Substitutions in a nanobody designed against NusB

The target was the transcription antitermination protein NusB from an Oscillospiraceae bacterium: MAEKTITRREARELLLGLLFESEFRTDESYIEIYAASAEERLIPDDKYIKNAYYTIFEHKDKIDERIGKSANGWRADRLSKMSRSLLRLGAYEMMFESAIPFNVTINEVIELTKTYDDPKARTFINGVLNSMKSELEAEGVKKEERKK

The starting nanobody was: QVQLVESGGGVVQTGDSLMLSCTVSGHTGSIHSAGWFRQTPRKQREFVAAIAVALGVKIYGNSVKGRFTVSRDNAKNMVYLRMNSLKPEDTAVYFCAVSIGKDYKLYEESYYDYWGQGTQVTVSS

This is the structural model for those sequences.
């Protein structure tokens, strides 16, 4: 019997868990964290999850810099671990996933925020991601036409 | 009201294993996290381990990584701490705690809303 295929929404949730866990395991490499968590939590071998996780940590400075710019007026060091994880997921998709429309990313991250973050964080995260979208559009970033 | 009762403590030798259990009863549907803390005779309370229920994320204090495992049985409302390769430094009163908060400050005592009374673990040389 073939293993059940996970949805993109389920994949985002598992990715969020990996990003959140990494906030606590700062003395381990992101490679070690992925290997341990994939085994312990039975994370499927999914290309979105693996590619996203590795890309986020390989380009962490660039992603965090973008978040800091888009959150202008708020101190990044005051973000909760959950809010920072949500923003890293959103920033990754906006900056690196050419096939995912900006508004899809915003909607999906807000749904995750409703489930996992403090209610007060929703307005802030939405504002940051919309600012990020506007900045990237002004810089010439375009999303690909949907494929069948 | 939520009530927590720890069990499984005792006196063991260096190198032994022990499993602590925490029975969570009462209004349990809003619990988002469970954790273990320990307090030595010097009155320092130390974070041991925690699990975020919805995300399945487990974290450990540096002094217990690789030796201790936290787990949860959702059906039984039980939280466990498996302690392997015990050392005299692990001697402490162990407390389980749960939180209804979504800010997930898992290392912080103030994040946890309900606490057990503790169970003694003593590791002899």
């Amino acid at each position: 019997m073939a293993e059940k295929t996970i949805t993109r929404r389920e994949a985002r949730e598992l990715l969020l868990g990996l990003l959140f866990e990494s906030e606590f395991r700062t003395d381990e490499s992101y490679i070690e964290i992925y290997a341990a968590s994939a085994e312990e939590r039975l994370i499927p071998d999914d290309k979105y999850i693996k590619n996203a996780y590795y890309t986020i940590f390989e380009h962490k400075d660039k992603i965090d810099e973008r978040i800091g710019k888009s959150a202008n007026g708020w101190r990044a060091d005051r973000l909760s671990k959950m809010s920072r994880s949500l923003l890293r997921l959103g920033a990754y998709e906006m900056m690196f996933e050419s096939a995912i429309p900006f508004n899809v990313t915003i909607n999906e991250v807000i749904e995750l925020t409703k489930t996992y973050d403090d209610p007060k964080a929703r307005t802030f995260i939405n504002g940051v991601l919309n600012s990020m979208k506007s900045e990237l559009e002004a810089e010439g970033v375009k999303k690909e036409e949907r494929k069948k | 009201q939520v009530q927590l009762v720890e069990s499984g403590g005792g006196v063991v030798q260096t190198g032994d294993s022990l499993m602590l259990s925490c029975t969570v009863s009462g209004h349990t549907g809003s619990i988002h996290s469970a954790g273990w803390f320990r307090q030595t005779p010097r009155k320092q309370r130390e974070f041991v381990a925690a699990i975020a229920v919805a995300l399945g994320v487990k974290i450990y204090g540096n002094s217990v990584k690789g030796r201790f495992t936290v787990s949860r049985d959702n059906a039984k409302n039980m939280v466990y701490l498996r302690m392997n390769s015990l050392k005299p430094e692990d001697t402490a009163v162990y407390f389980c705690a749960v939180s209804i908060g979504k800010d997930y400050k898992l290392y912080e005592e103030s994040y946890y809303d309900y606490w057990g009374q503790g169970t003694q673990v003593t590791v002899s040389s």

The site was largely helical, with the target's nonpolar F20, F24 and M82 and aromatic Y116 lying among charged residues. In the starting binder, CDR2 residues A54, L55, V57 and I59 covered target Y116, F20, E21 and F24, while K58 formed a salt bridge with target E40. From CDR3, K102 reached the backbone of target T115, Y104 rested on F20 and M82, and L106 and Y107 met F24. Numbering is sequential along each chain and follows no antibody scheme. All structures and outcomes here came from computational prediction, not from laboratory measurement.

The first mutant, A to R at position 54 in CDR2, was superior to the start by the score and became the current lead. Alanine had touched only target Y116, whereas the longer arginine also reached T115. Binder K102 gained a hydrogen bond to the backbone of target K114, which may have added to the benefit.

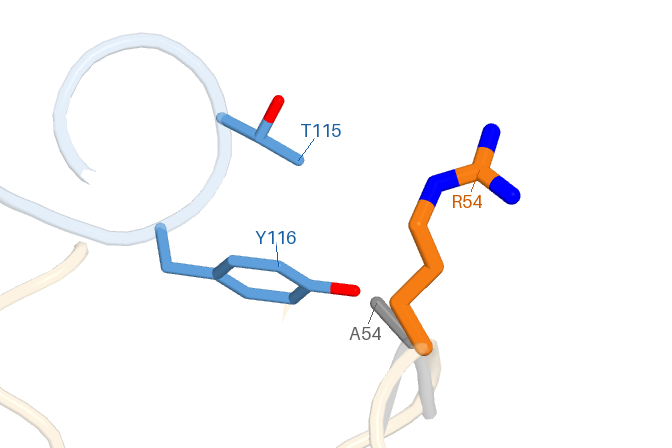
A to R at position 54, with the old side chain in gray, the new in orange, and target T115 and Y116 in blue. Only one of the repeated predictions is pictured each time, with dashes for its possible hydrogen bonds; the description keeps to bonds found in a majority of the models.

Combining G to I at position 56 with Y to L at position 104 was predicted to diminish binding greatly. Isoleucine, like glycine, only grazed target R41. Leucine gave up most of tyrosine's packing against target F20 and M82, and binder K102 lost its hydrogen bonds to the target backbone. Either substitution could have been responsible.

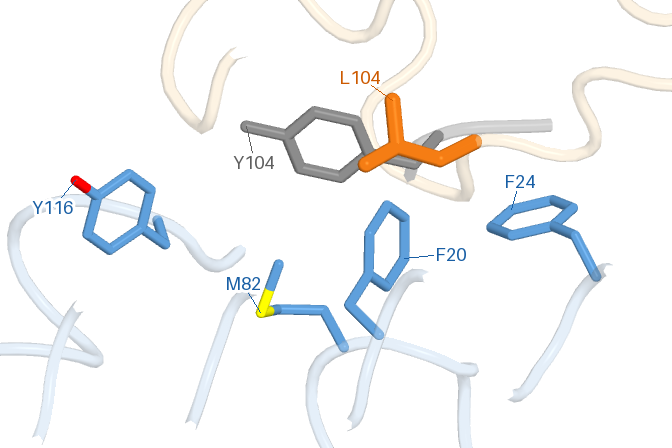
Y to L at position 104, beside target F20, F24, M82 and Y116.

L to H at position 55, made with K to R at position 102, proved far inferior by the score. Leucine had lain against target G17, F20 and Y116, and lysine along K114 to D118. The mutant could not be placed reliably on the target, so its contacts offered no explanation.

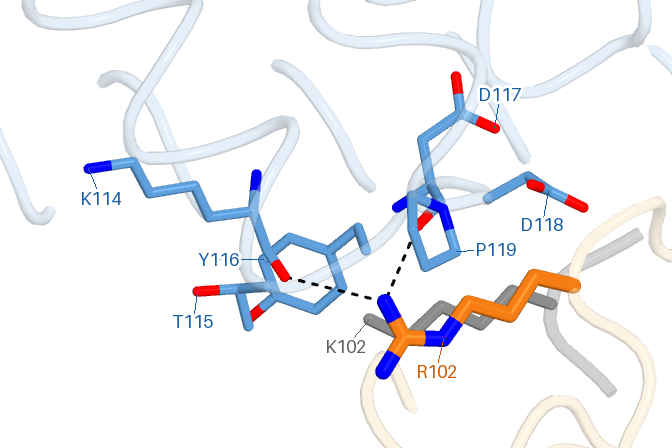
K to R at position 102, with target residues K114 through P119.

With V to D at position 57, predicted binding diminished sharply. Valine had packed against target G17, F20 and E21, and the aspartate mutant had no dependable binding geometry. A carboxylate probably suited neither the nonpolar F20 ring nor the like charge of E21.

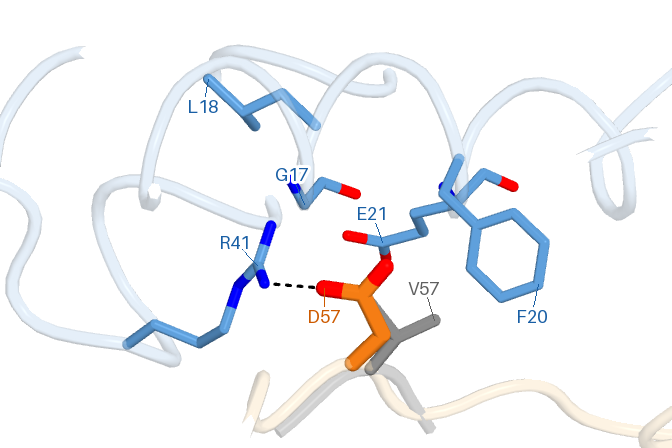
V to D at position 57, near target G17, F20 and E21.

L to K at position 55 was far inferior by the score. Leucine's packing on target G17, F20 and Y116 gave way to an uncertain pose, plausibly because burying a charge in that patch was costly.

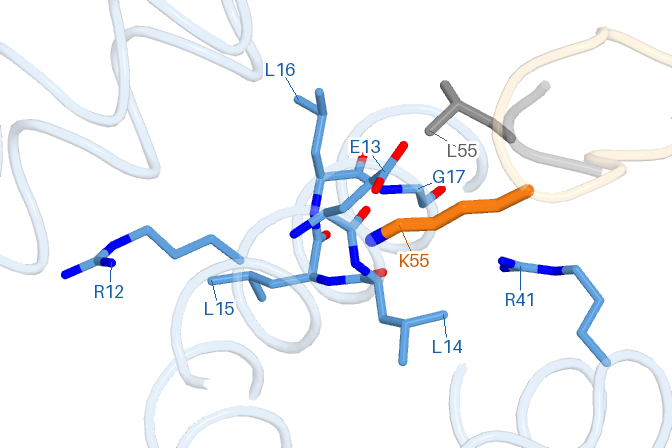
L to K at position 55, overlaid on the earlier design's pose, with target E13, G17 and R41.

Y to F at position 104 left the score about level and was not kept. Phenylalanine retained target F20 and M82 and added Y116, while the backbone of binder L55 gained a hydrogen bond to target R41. The tyrosine hydroxyl appeared dispensable.

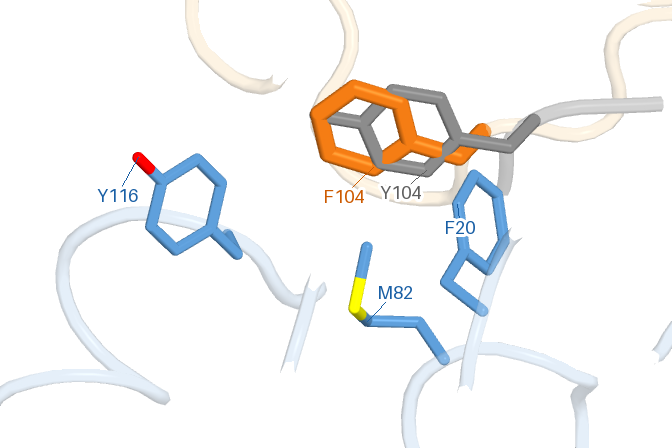
Y to F at position 104, with target F20, M82 and Y116.

Two CDR3 substitutions, I to F at position 100 and Y to L at position 107, were together predicted to boost binding, and both entered the current lead. Position 100 had no lasting target contact before or after. L107 still packed against target F24 but lacked tyrosine's hydrogen bond to its backbone. Elsewhere, binder Y104 gained target Y116, L106 gained F20, and the L55 backbone bonded to R41, although K102 lost its bond to T115. The benefit may have been indirect, and neither substitution could be credited alone.

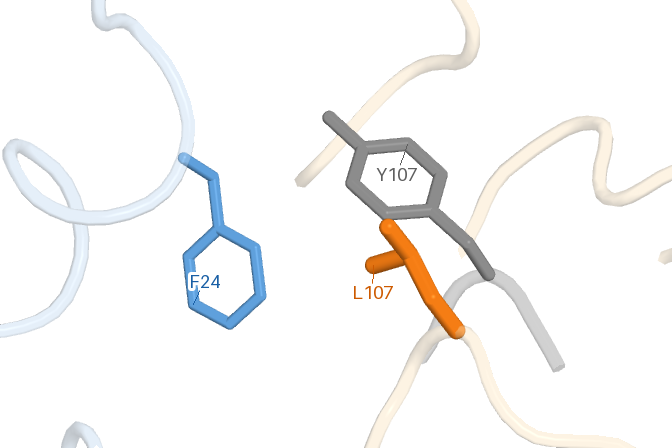
Y to L at position 107, next to target F24.

The mutant carrying V to Y at position 57 and Y to S at position 104 was far inferior to this new lead by the score. Tyrosine added target F20 to valine's G17 and E21, but serine kept only M82, surrendering F20 and Y116. Binder R54 also lost its packing on target T115 and Y116, suggesting that the redistributed bulk had shifted CDR2.

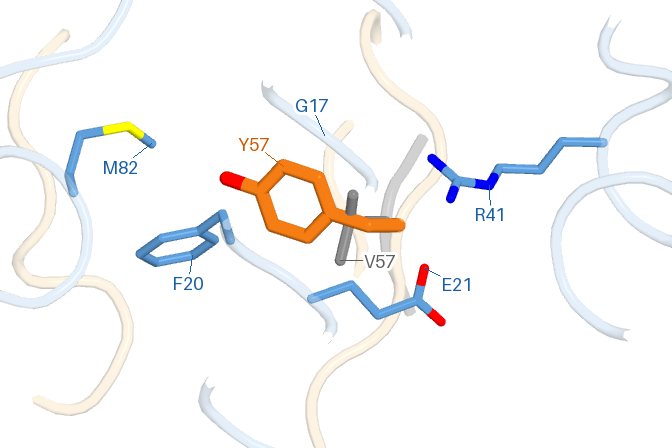
V to Y at position 57, among target G17, F20, E21, R41 and M82.

R to L at position 54 with Y to N at position 104 made little difference to the score, and the current lead stood. Leucine stayed on target Y116 but lacked arginine's hydrogen bond to it, its contact with T115 and the salt bridge it now made with E13. Asparagine kept target F20 and M82 and hydrogen bonded to the Y116 backbone. A loss and a gain may have cancelled.

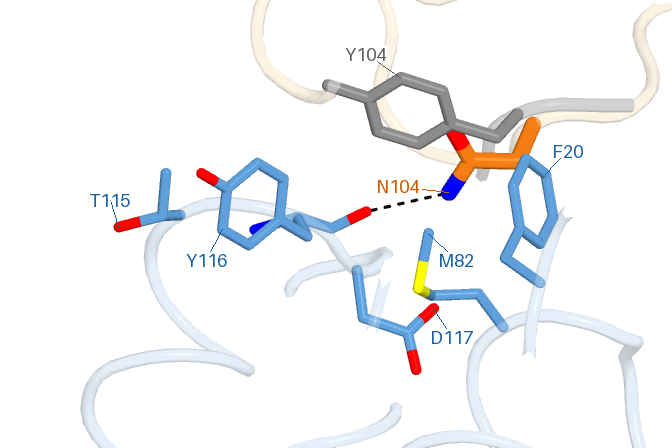
Y to N at position 104, with target F20, M82 and Y116.

L to P at position 55 plus I to L at position 59 was predicted to diminish binding severely. Proline kept target Y116 but lost G17 and the backbone hydrogen bond to R41, while L59 held target F24 but not E21. Binder R54 loosened too, perhaps because proline constrained the loop.

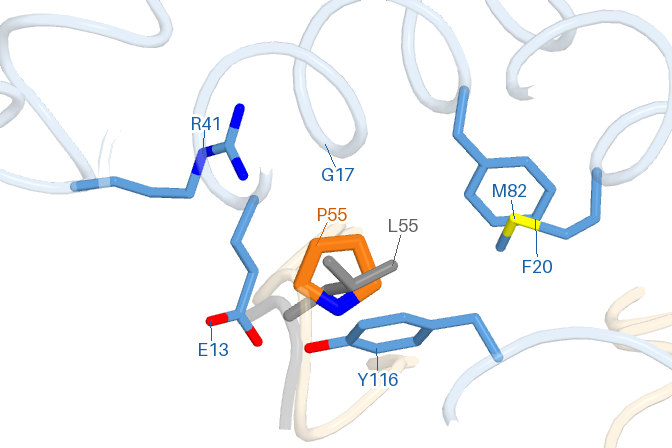
L to P at position 55, near target G17, R41 and Y116.

Pairing L to V at position 55 with K to R at position 58 gave a far inferior score. Arginine preserved the salt bridge with target E40. Valine touched target F20 and Y116 but let go of G17 and R41, and neighbouring binder R54 lost its salt bridge with E13, its packing on T115 and its hydrogen bond to Y116.

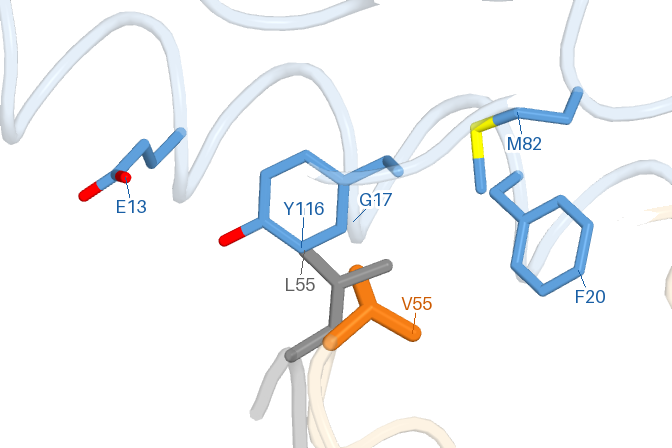
L to V at position 55, with target E13, G17, F20 and Y116.

L to V at position 55 was then tried alone, and it too was predicted to diminish binding greatly. The same contacts disappeared at binder positions 54 and 55, so valine was sufficient for the damage. Its shorter, beta-branched side chain apparently could not seat the loop as leucine did.

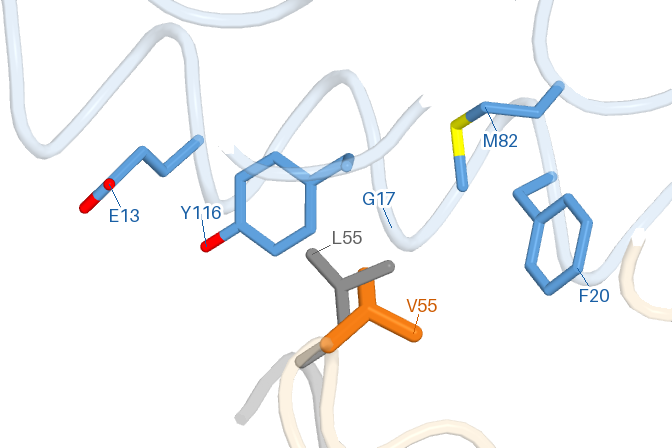
L to V at position 55, beside target G17, F20, M82 and Y116.

In CDR1, H to K at position 32 scored about the same as the current lead and was not carried forward. Neither residue consistently touched the target, and binder K58 merely added packing against target E40.

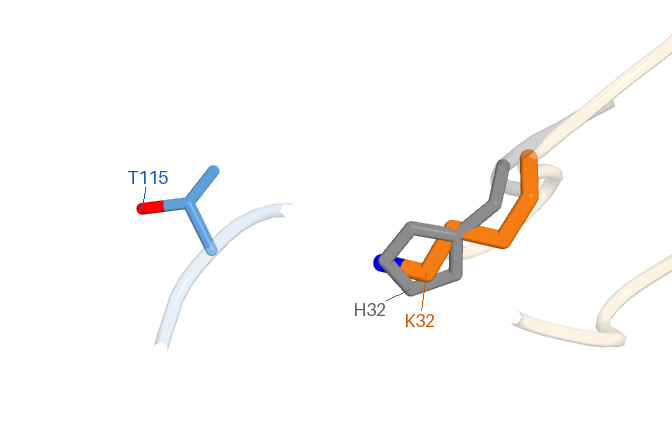
H to K at position 32, with target T115.

L to A at position 55 together with L to N at position 107 was far inferior by the score. Alanine lost target G17 and Y116 and scarcely reached R41, asparagine came away from target F24, and binder R54 stopped packing on T115 and Y116. Removing nonpolar surface from both loops was the likely cause.

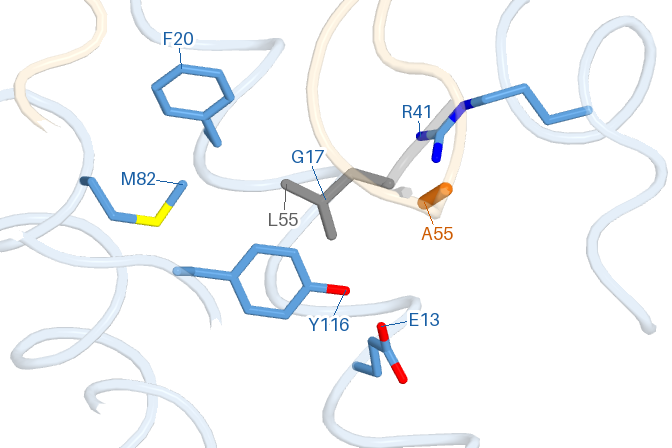
L to A at position 55, near target G17, F20, R41 and Y116.

R to V at position 54 was predicted to diminish binding. Valine retained only packing on target Y116, and binder Y104 and L106 lost target Y116 and F20, respectively. This single substitution supported the idea that arginine's reach and polar contacts, including the salt bridge with target E13, were useful.

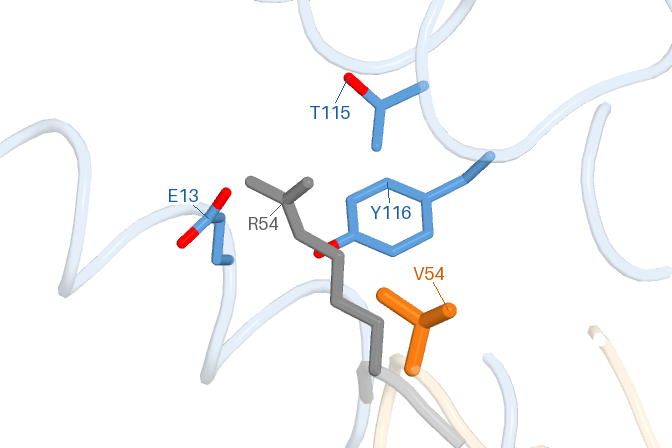
R to V at position 54, with target E13, T115 and Y116.

A to V at position 52 with Y to N at position 104 was superior by the score and became the current lead. Valine brushed target F20, where alanine had made no stable contact. Asparagine again kept target F20 and M82 and traded packing on Y116 for a hydrogen bond to its backbone. Binder H32 now met target Y116, and K102 packed on T115 and regained its bond there. The small amide may have let CDR3 settle closer, this time with R54 intact, but its effect was not separated from valine's.

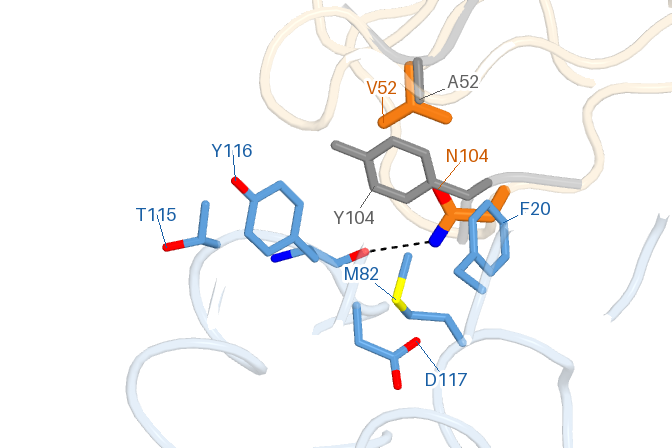
Y to N at position 104 and A to V at position 52, with target F20, M82, T115 and Y116.

L to F at position 55 and V to F at position 57 together were predicted to diminish binding steeply. F55 added target L16, F20 and M82, and F57 exchanged G17 for F20 and R41. However, binder H32 and K102 lost their packing on target Y116, and R54 lost T115. The rings may have made their new contacts by displacing other parts of the interface.

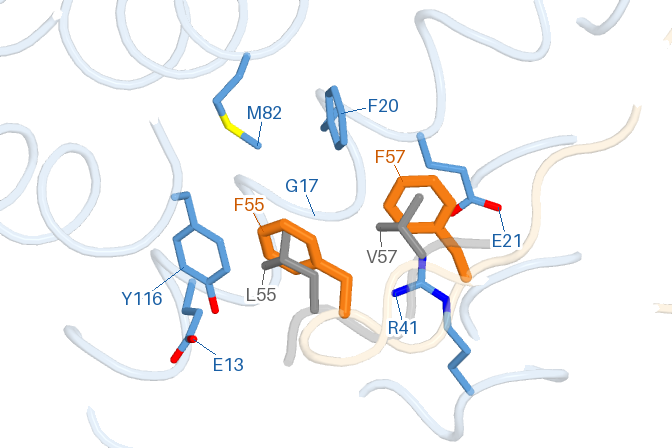
L to F at position 55 and V to F at position 57, among target G17, F20, E21, R41 and Y116.

L to I at position 55 with G to Y at position 56 came out inferior by the score. Tyrosine packed against target R41, which glycine had hardly touched. Isoleucine kept target Y116 and gained E13 but lost G17 and the backbone bond to R41. That echoed valine and hinted that beta branching fitted poorly, though tyrosine could also have contributed.

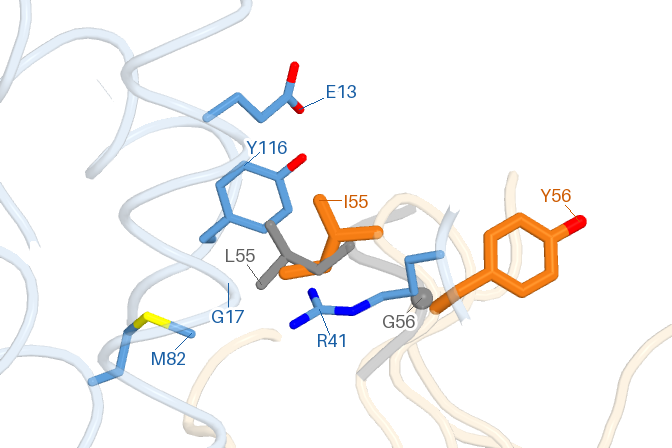
L to I at position 55 and G to Y at position 56, with target E13, G17, R41 and Y116.

The best design overall carried V52, R54, F100, N104 and L107, had a confidently predicted interface, and was far superior to the start by the score: QVQLVESGGGVVQTGDSLMLSCTVSGHTGSIHSAGWFRQTPRKQREFVAAIVVRLGVKIYGNSVKGRFTVSRDNAKNMVYLRMNSLKPEDTAVYFCAVSFGKDNKLLEESYYDYWGQGTQVTVSS

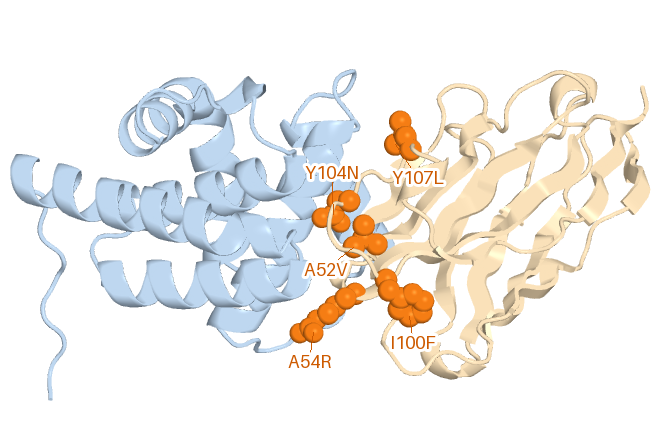
The final complex, with the target in pale blue, the binder in pale orange and the side chains that differ from the start as orange spheres.

For this target, the predictions favored a CDR2 built around leucine at position 55, lying on target G17 and Y116 with its backbone bonded to R41. Every mutant that replaced it fared worse, although only lysine and valine were tested alone. Beside it, they favored a long, positive R54 reaching target E13, T115 and Y116, and a compact, nonpolar V57 over G17 and E21, with K58 paired to target E40. In CDR3, the preferred arrangement had K102 bonding to the target backbone from K114 to D118, and a residue at position 104 that held target F20 and M82, either an aromatic ring or an asparagine that also bonded to the Y116 backbone. Nonpolar binder residues I59, L106 and L107 covered target F24. The predictions argued against lysine at 55 or aspartate at 57, against shortening or beta branching at 55, and, less certainly because the substitutions came in pairs, against large rings at 55 and 57 or leucine and serine at 104.